Designing a nanobody against an AraC-like helix-turn-helix domain

The target was the HTH araC/xylS-type domain of a putative AraC-like transcription regulator from Streptomyces antibioticus.

Target sequence: ASALTFLHRDPAHSWTVAELASAAAVSRSTLAARFKATVGQGPLEYLTRWRIELTARQLREGSAPLAAIAHSVGYGSESALSVAFKRVLGMNPGDYRKH

Starting nanobody, numbered sequentially along the chain: EVQLVESGGGLVQAGGSLRLFCAASGFTSDNNIMAWLRQAPGKRREWVADIFTSGATAYADSVKDRFTISRDNAKNTVSLQMNSLKPEDTAIYFCARIDPYYSGGGWFPSDELIYWGQGTQVTVSS

This is the structural model for those sequences.
Amino acid sequence: ASALTFLHRDPAHSWTVAELASAAAVSRSTLAARFKATVGQGPLEYLTRWRIELTARQLREGSAPLAAIAHSVGYGSESALSVAFKRVLGMNPGDYRKH
Amino acid sequence: EVQLVESGGGLVQAGGSLRLFCAASGFTSDNNIMAWLRQAPGKRREWVADIFTSGATAYADSVKDRFTISRDNAKNTVSLQMNSLKPEDTAIYFCARIDPYYSGGGWFPSDELIYWGQGTQVTVSS
């Protein structure tokens, strides 16, 4: 399985580059090259964007509190998720839920 | 059947603008990533920009602040507004879609489900 597949299916896991390369059975340099060619950025940067995508989906589709969402996508706190969410989407999670 | 169809390419003078469109059909998942990539003559295909269903975007440094990617989730379309075009933007532009949850046949014969359009030519004259 590709490294992209691991990130998509287990986003809450505390991935490191070394672990992801090992799981995908490739060298770290091969991993970096594949991510850049496919999605334009490194694997951990992509993981952040994927976690925020999943957060946005949960905000649209349900009423779960932000702390529960943070845990489910791999953030240690609601605050950490909110910072990353605003950086990626340009607005707070609460504002996103309302819009 | 799944399909991606690009349009909007053409010939334009340096400094000009073009807007590319890509229409997706036949896909059942609404949680995906849409991207534009390009291939210039004699060069490898390079990623240009992408956009997640949430609206989150990213751009290659070479096009940042000149190109804008956007999507209409209800119509399953993505577009690329290209302003301040340069001769080095000359390329075939491809629409691509990553569908993280679609399995396509039970077994996963590839690691990623990436679909490609046929491409649309953009030529920027000096």

All structures and binding outcomes here were predicted by computer rather than measured in a laboratory.

Trial 1 made the nanobody mutations T53R/G55I in CDR2. T53 had a backbone hydrogen bond to target E53, and G55 grazed target L89. The variant ranked far lower than the starting design, which remained the baseline. No reliable pose emerged. The loop may have lacked room for one or both of the larger side chains.

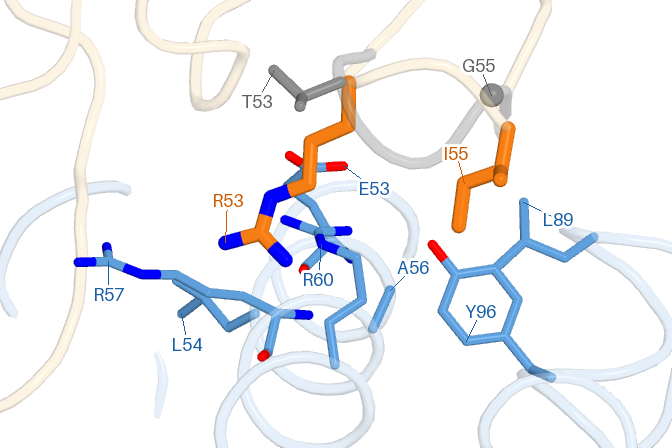
T53R/G55I laid onto the earlier pose, with old side chains gray, new ones orange, and target residues, including E53, R57 and L89, blue. Each close-up shows one of several predicted models, with close polar atoms joined by dashes; the description keeps to bonds found in a majority of the models.

Trial 2 combined F52L/G55D. Whereas G55 only skimmed target L89, F52 lay against target Y46, R49, W50 and E53. This pair ranked far lower and could not be placed with confidence. Losing the aromatic ring or putting a charge beside a leucine could each have been responsible.

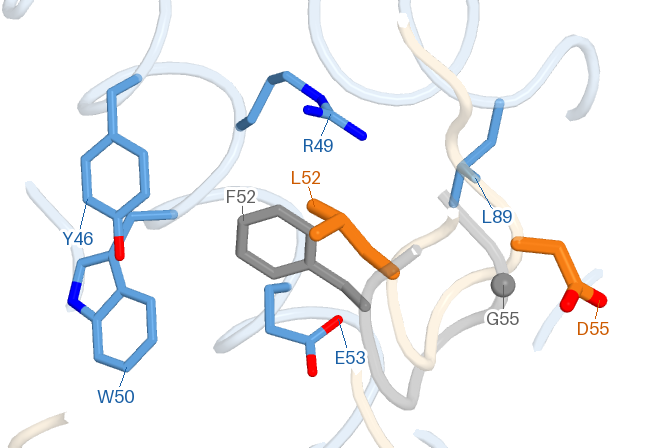
F52L/G55D with target Y46, R49, W50, E53 and L89.

In trial 3, Y101T replaced a CDR3 tyrosine that rested on target W50. It ranked far lower. The threonine found no lasting contact, the pose shifted, and binder S54 came to pack against target E53. Threonine was probably too short to replace the ring's broad contact with the tryptophan.

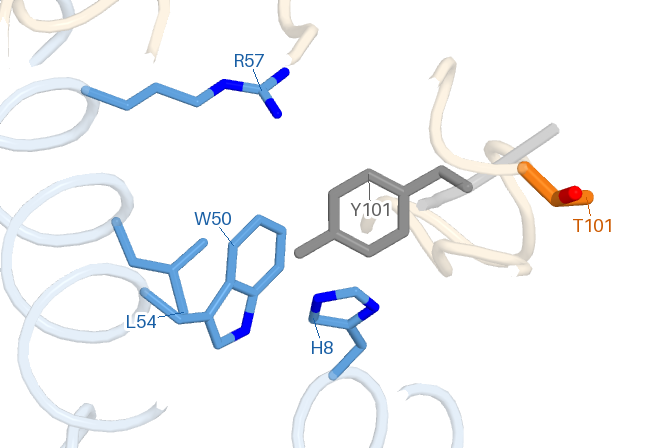
Y101T with target H8, W50, L54 and R57.

Trial 4 tested F52E, replacing the ring that met target Y46, R49, W50 and E53. The result ranked far lower, with no dependable pose. Although glutamate might have paired with target R49, it likely lost the aromatic packing and brought a like charge close to target E53.

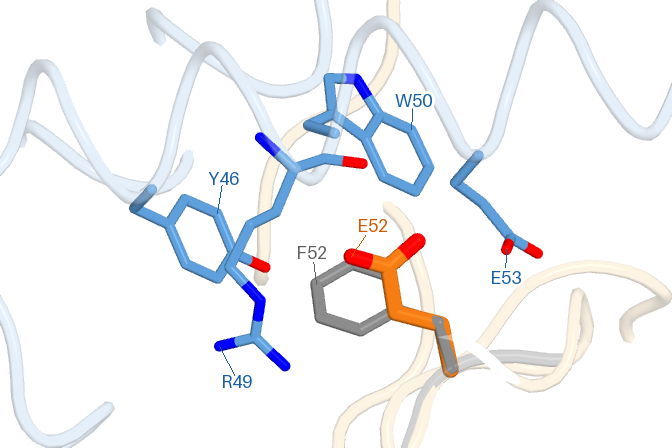
F52E laid onto the earlier pose, beside target Y46, R49, W50 and E53.

Trial 5 introduced N31I/E112D. In CDR1, N31 touched target R57, and in CDR3, E112 touched target S2. The variant ranked higher and became the baseline. I31 packed against target W50, E53 and R57, while D112 held no steady contact. Added nonpolar contact with the tryptophan was a plausible cause, though the mutations were not tested separately.

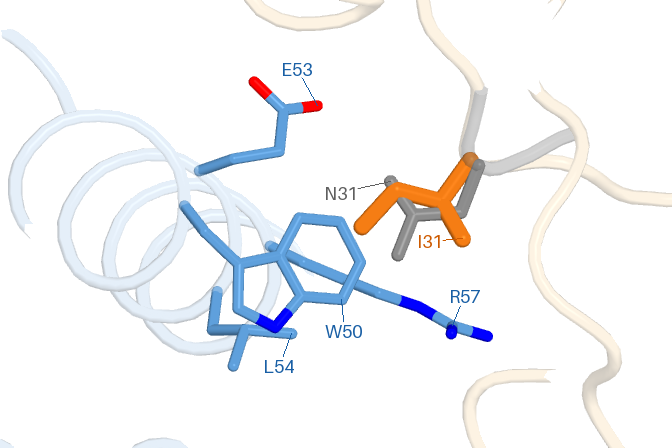
N31I with target W50, E53, L54 and R57.

Trial 6, P109M, changed a CDR3 proline that had no regular contact with the target. It ranked lower. The methionine packed against target L4 and H8 and made a backbone hydrogen bond to target T5. Binder W107 also reached target W50, but binder T53 lost its backbone bond to target E53. The rearrangement may have cost more than the added contacts returned.

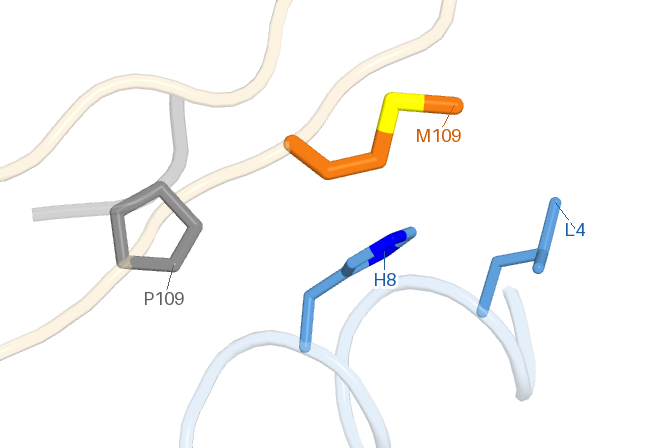
P109M near target L4 and H8, with the old binder laid onto the new pose.

Trial 7 paired T53S/S54N. Both original residues bonded to target E53 through the backbone, and S54 also hydrogen-bonded to it by its side chain and touched target L89. The pair ranked far lower. Both replacements still bonded to target E53, and N54 packed against it and target L89, but binder D30 lost its salt bridge with target R57. These modest changes did not clearly explain so large a drop.

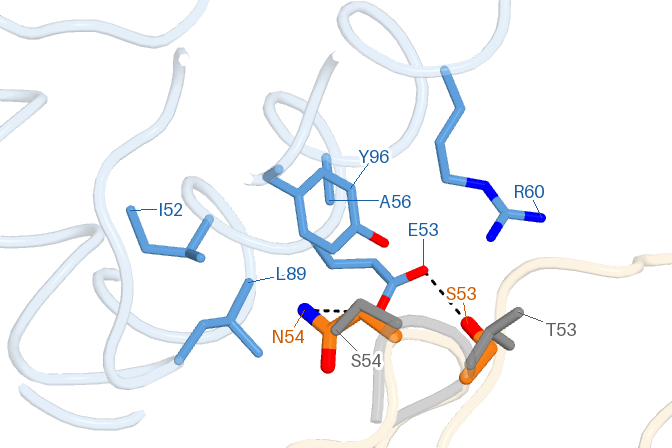
T53S/S54N with target I52, E53, R60, L89 and Y96.

Trial 8 made P109S, again replacing the proline without a steady target partner. This design ranked higher and was carried forward as the baseline. Serine had no steady partner either, so contacts did not explain the gain. A small polar residue may have suited the loop's shape better than proline or methionine.

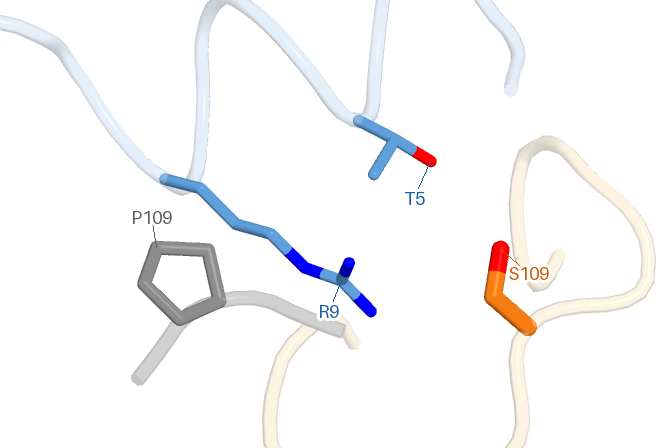
P109S near target T5 and R9, with the old binder laid onto the new pose.

Trial 9 tested D50N/D111E. Binder D50 formed a salt bridge with target R49, while D111 by then only brushed target A1, S2 and T5. The variant ranked lower. N50 hydrogen-bonded to the backbone of target V39 instead, and E111 had no lasting contact. Giving up the charge pair was the likelier cost, although D111E could have contributed.

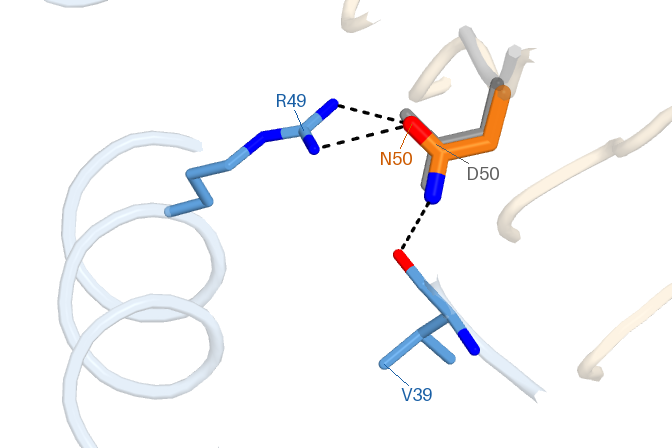
D50N with target V39 and R49.

In trial 10, the mutations were A56I/F108Y. Binder A56 touched target L89, and F108 had no consistent contact in this baseline. Together they ranked higher, giving a new baseline. I56 reached target R49, I52, E53, V88 and L89, while Y108 stayed unengaged. Binder T53 lost its backbone bond to target E53, and binder S54 its packing against target L89. Isoleucine probably filled a largely hydrophobic patch that alanine had left open, though its effect was not isolated.

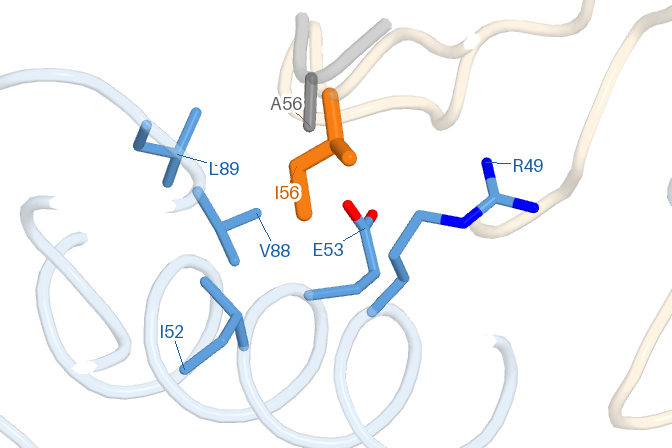
A56I with target R49, I52, E53, V88 and L89.

Trial 11 made P100F/S109P in CDR3. P100 sat against target H8 and W50, and S109 had no stable contact. The design ranked lower. F100 kept both partners and P109 grazed target H8, but the pose moved. Binder Y101 left target W50, binder W107 met target W50 and L54, and binder A58 met target Q41. The larger ring may have displaced Y101, although undoing the helpful P109S could also explain the drop.

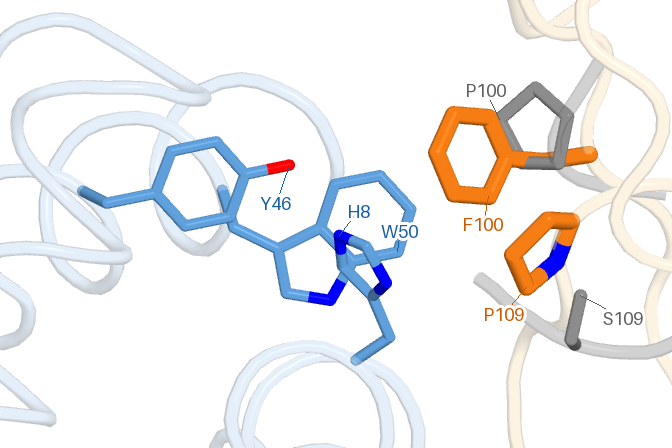
P100F/S109P near target H8, Y46 and W50, with the old binder laid onto the new pose.

Trial 12 combined I56K/S110W. I56 covered target R49, I52, E53, V88 and L89, whereas S110 had no regular partner. The combination ranked far lower and yielded no trustworthy pose. Burying a charge in that patch, beside the positive target R49, was likely unfavorable, but the bulky tryptophan could also have disturbed CDR3.

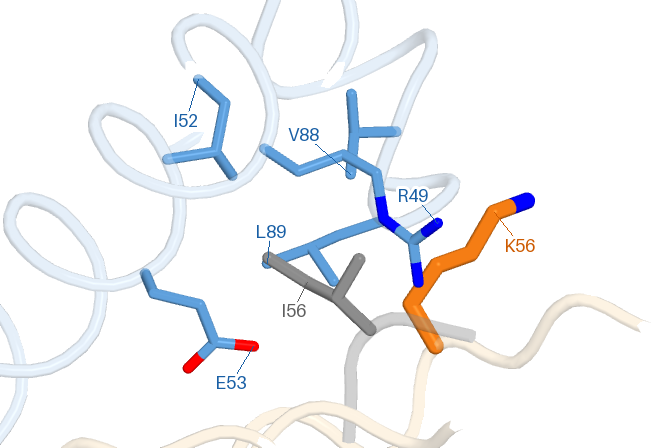
I56K with target R49, I52, E53, V88 and L89.

Trial 13, T53N, altered a residue that now only skimmed target E53. It ranked about level with the baseline and was not kept. Asparagine restored the backbone hydrogen bond to target E53, suggesting that this bond added little in this setting.

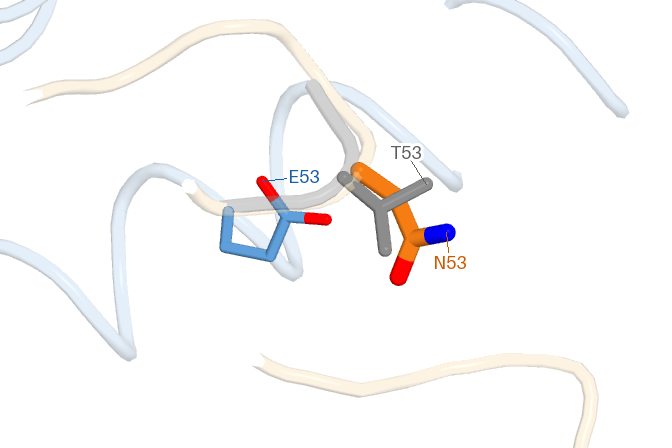
T53N with target E53.

Trial 14 tested I31N/P100T. I31 lay against target W50 and E53, and P100 against target H8 and W50. These mutations ranked lower. N31 touched and hydrogen-bonded to target E53 but left the tryptophan, while T100 kept the proline's partners. The pose shifted, adding contacts with target T38, E53 and R60 but separating binder Y101 from target W50. The new contacts apparently did not make up for reduced packing on that tryptophan.

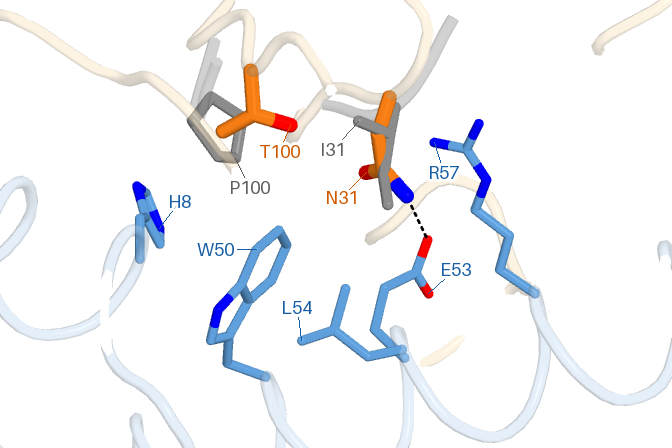
I31N/P100T with target H8, W50, E53, L54 and R57.

Trial 15 introduced D30Y/A58Y. D30 formed a salt bridge with target R57 while lying near the like-charged target E61, and A58 lightly touched target Q41 and R49. The variant ranked far lower. Y30 merely packed against target R57. Y58 bonded to the backbone of target G40 and packed against target G40, Q41 and R49, and binder W47 gained target T38. The lost charge pair or crowding by the rings may have outweighed these additions.

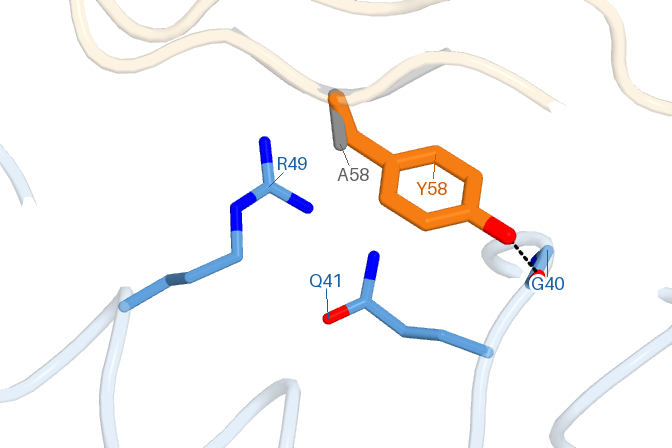
A58Y with target G40, Q41 and R49.

In trial 16, I31K/F52L changed two residues that both touched target W50 and E53, with F52 also meeting target Y46 and R49. It ranked far lower. K31 held no contact, and L52 retained only target R49 and E53. In the shifted pose, binder T53 gained hydrogen bonds to target E53 and R60, and binder D30 lost its salt bridge. Both mutated positions had left target W50, a likely source of the loss.

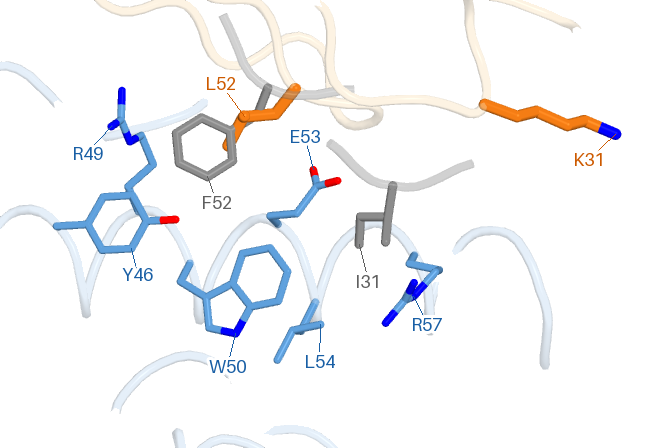
I31K/F52L with target Y46, R49, W50, E53 and R57.

Trial 17 made D30S, removing the charge that paired with target R57 and sat near target E61. The ranking was essentially unchanged, and the baseline stayed. Serine only brushed target R57. Lost attraction and relieved repulsion may have cancelled, which suggested that losing this salt bridge was not enough to explain trials 7, 15 and 16.

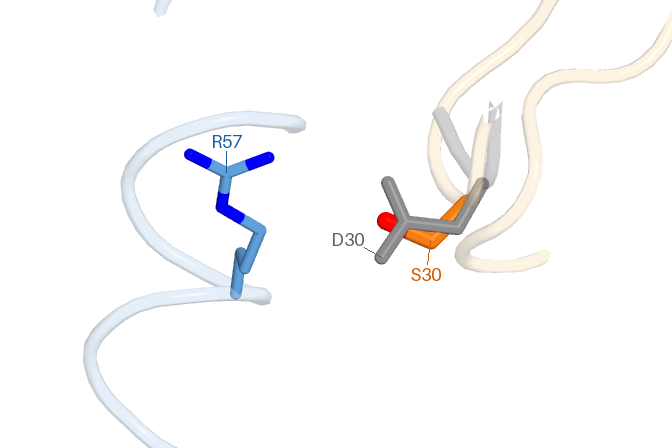
D30S with target R57.

Trial 18 paired T53Y/S54W. T53 grazed target E53, while S54 held it through backbone and side-chain hydrogen bonds. The pair ranked far lower. Both new residues made backbone bonds to target E53, and W54 added one to target Y96 and spread over target E53, A56, R57, R60 and E61. The serine's side-chain bond was gone, however, and two large rings may have strained the loop.

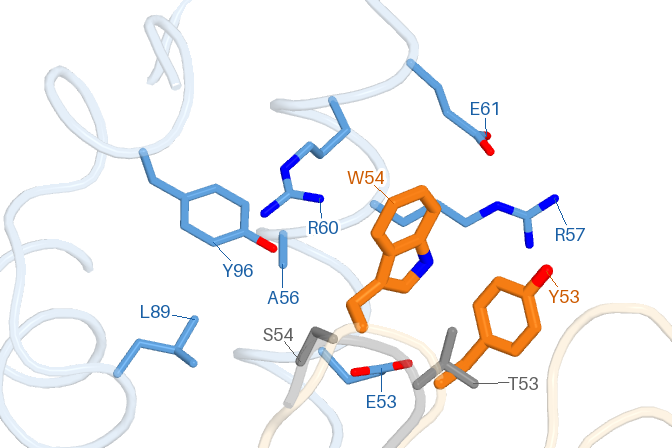
T53Y/S54W with target E53, A56, R57, R60, E61 and Y96.

The best design was the baseline from trial 10, carrying N31I/A56I/F108Y/P109S/E112D. It ranked far higher than the start, and its interface was predicted with confidence.

Final sequence: EVQLVESGGGLVQAGGSLRLFCAASGFTSDINIMAWLRQAPGKRREWVADIFTSGITAYADSVKDRFTISRDNAKNTVSLQMNSLKPEDTAIYFCARIDPYYSGGGWYSSDDLIYWGQGTQVTVSS

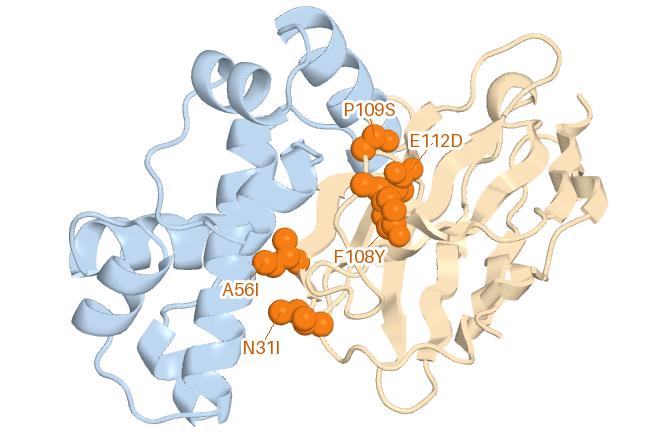
The whole final complex, with the target pale blue, the binder pale orange, and side chains that differ from the start as orange spheres.

Overall, the predictions favored nonpolar packing around target W50, supplied by an aromatic F52 and Y101, a compact P100 and an aliphatic I31 on the binder. They also favored a branched hydrophobic residue at binder position 56, facing target I52, V88 and L89. Around this core, the preferred design paired an acidic D50 with target R49 and a small, hydrogen-bonding S54 with target E53, while framework W47 lay against target V39 and G40. Serine did best of the residues tried at binder position 109, and D30S and T53N were tolerated.

The predictions disfavored removing the rings at binder positions 52 and 101. On the evidence of paired mutations, they also disfavored lysine at 31 or 56, neutralizing D50, replacing G55, and adding large side chains at 53, 54 or 58. Extra contacts alone did not ensure better predicted binding, and variants in which binder F52 or Y101 lost contact with target W50 consistently ranked lower.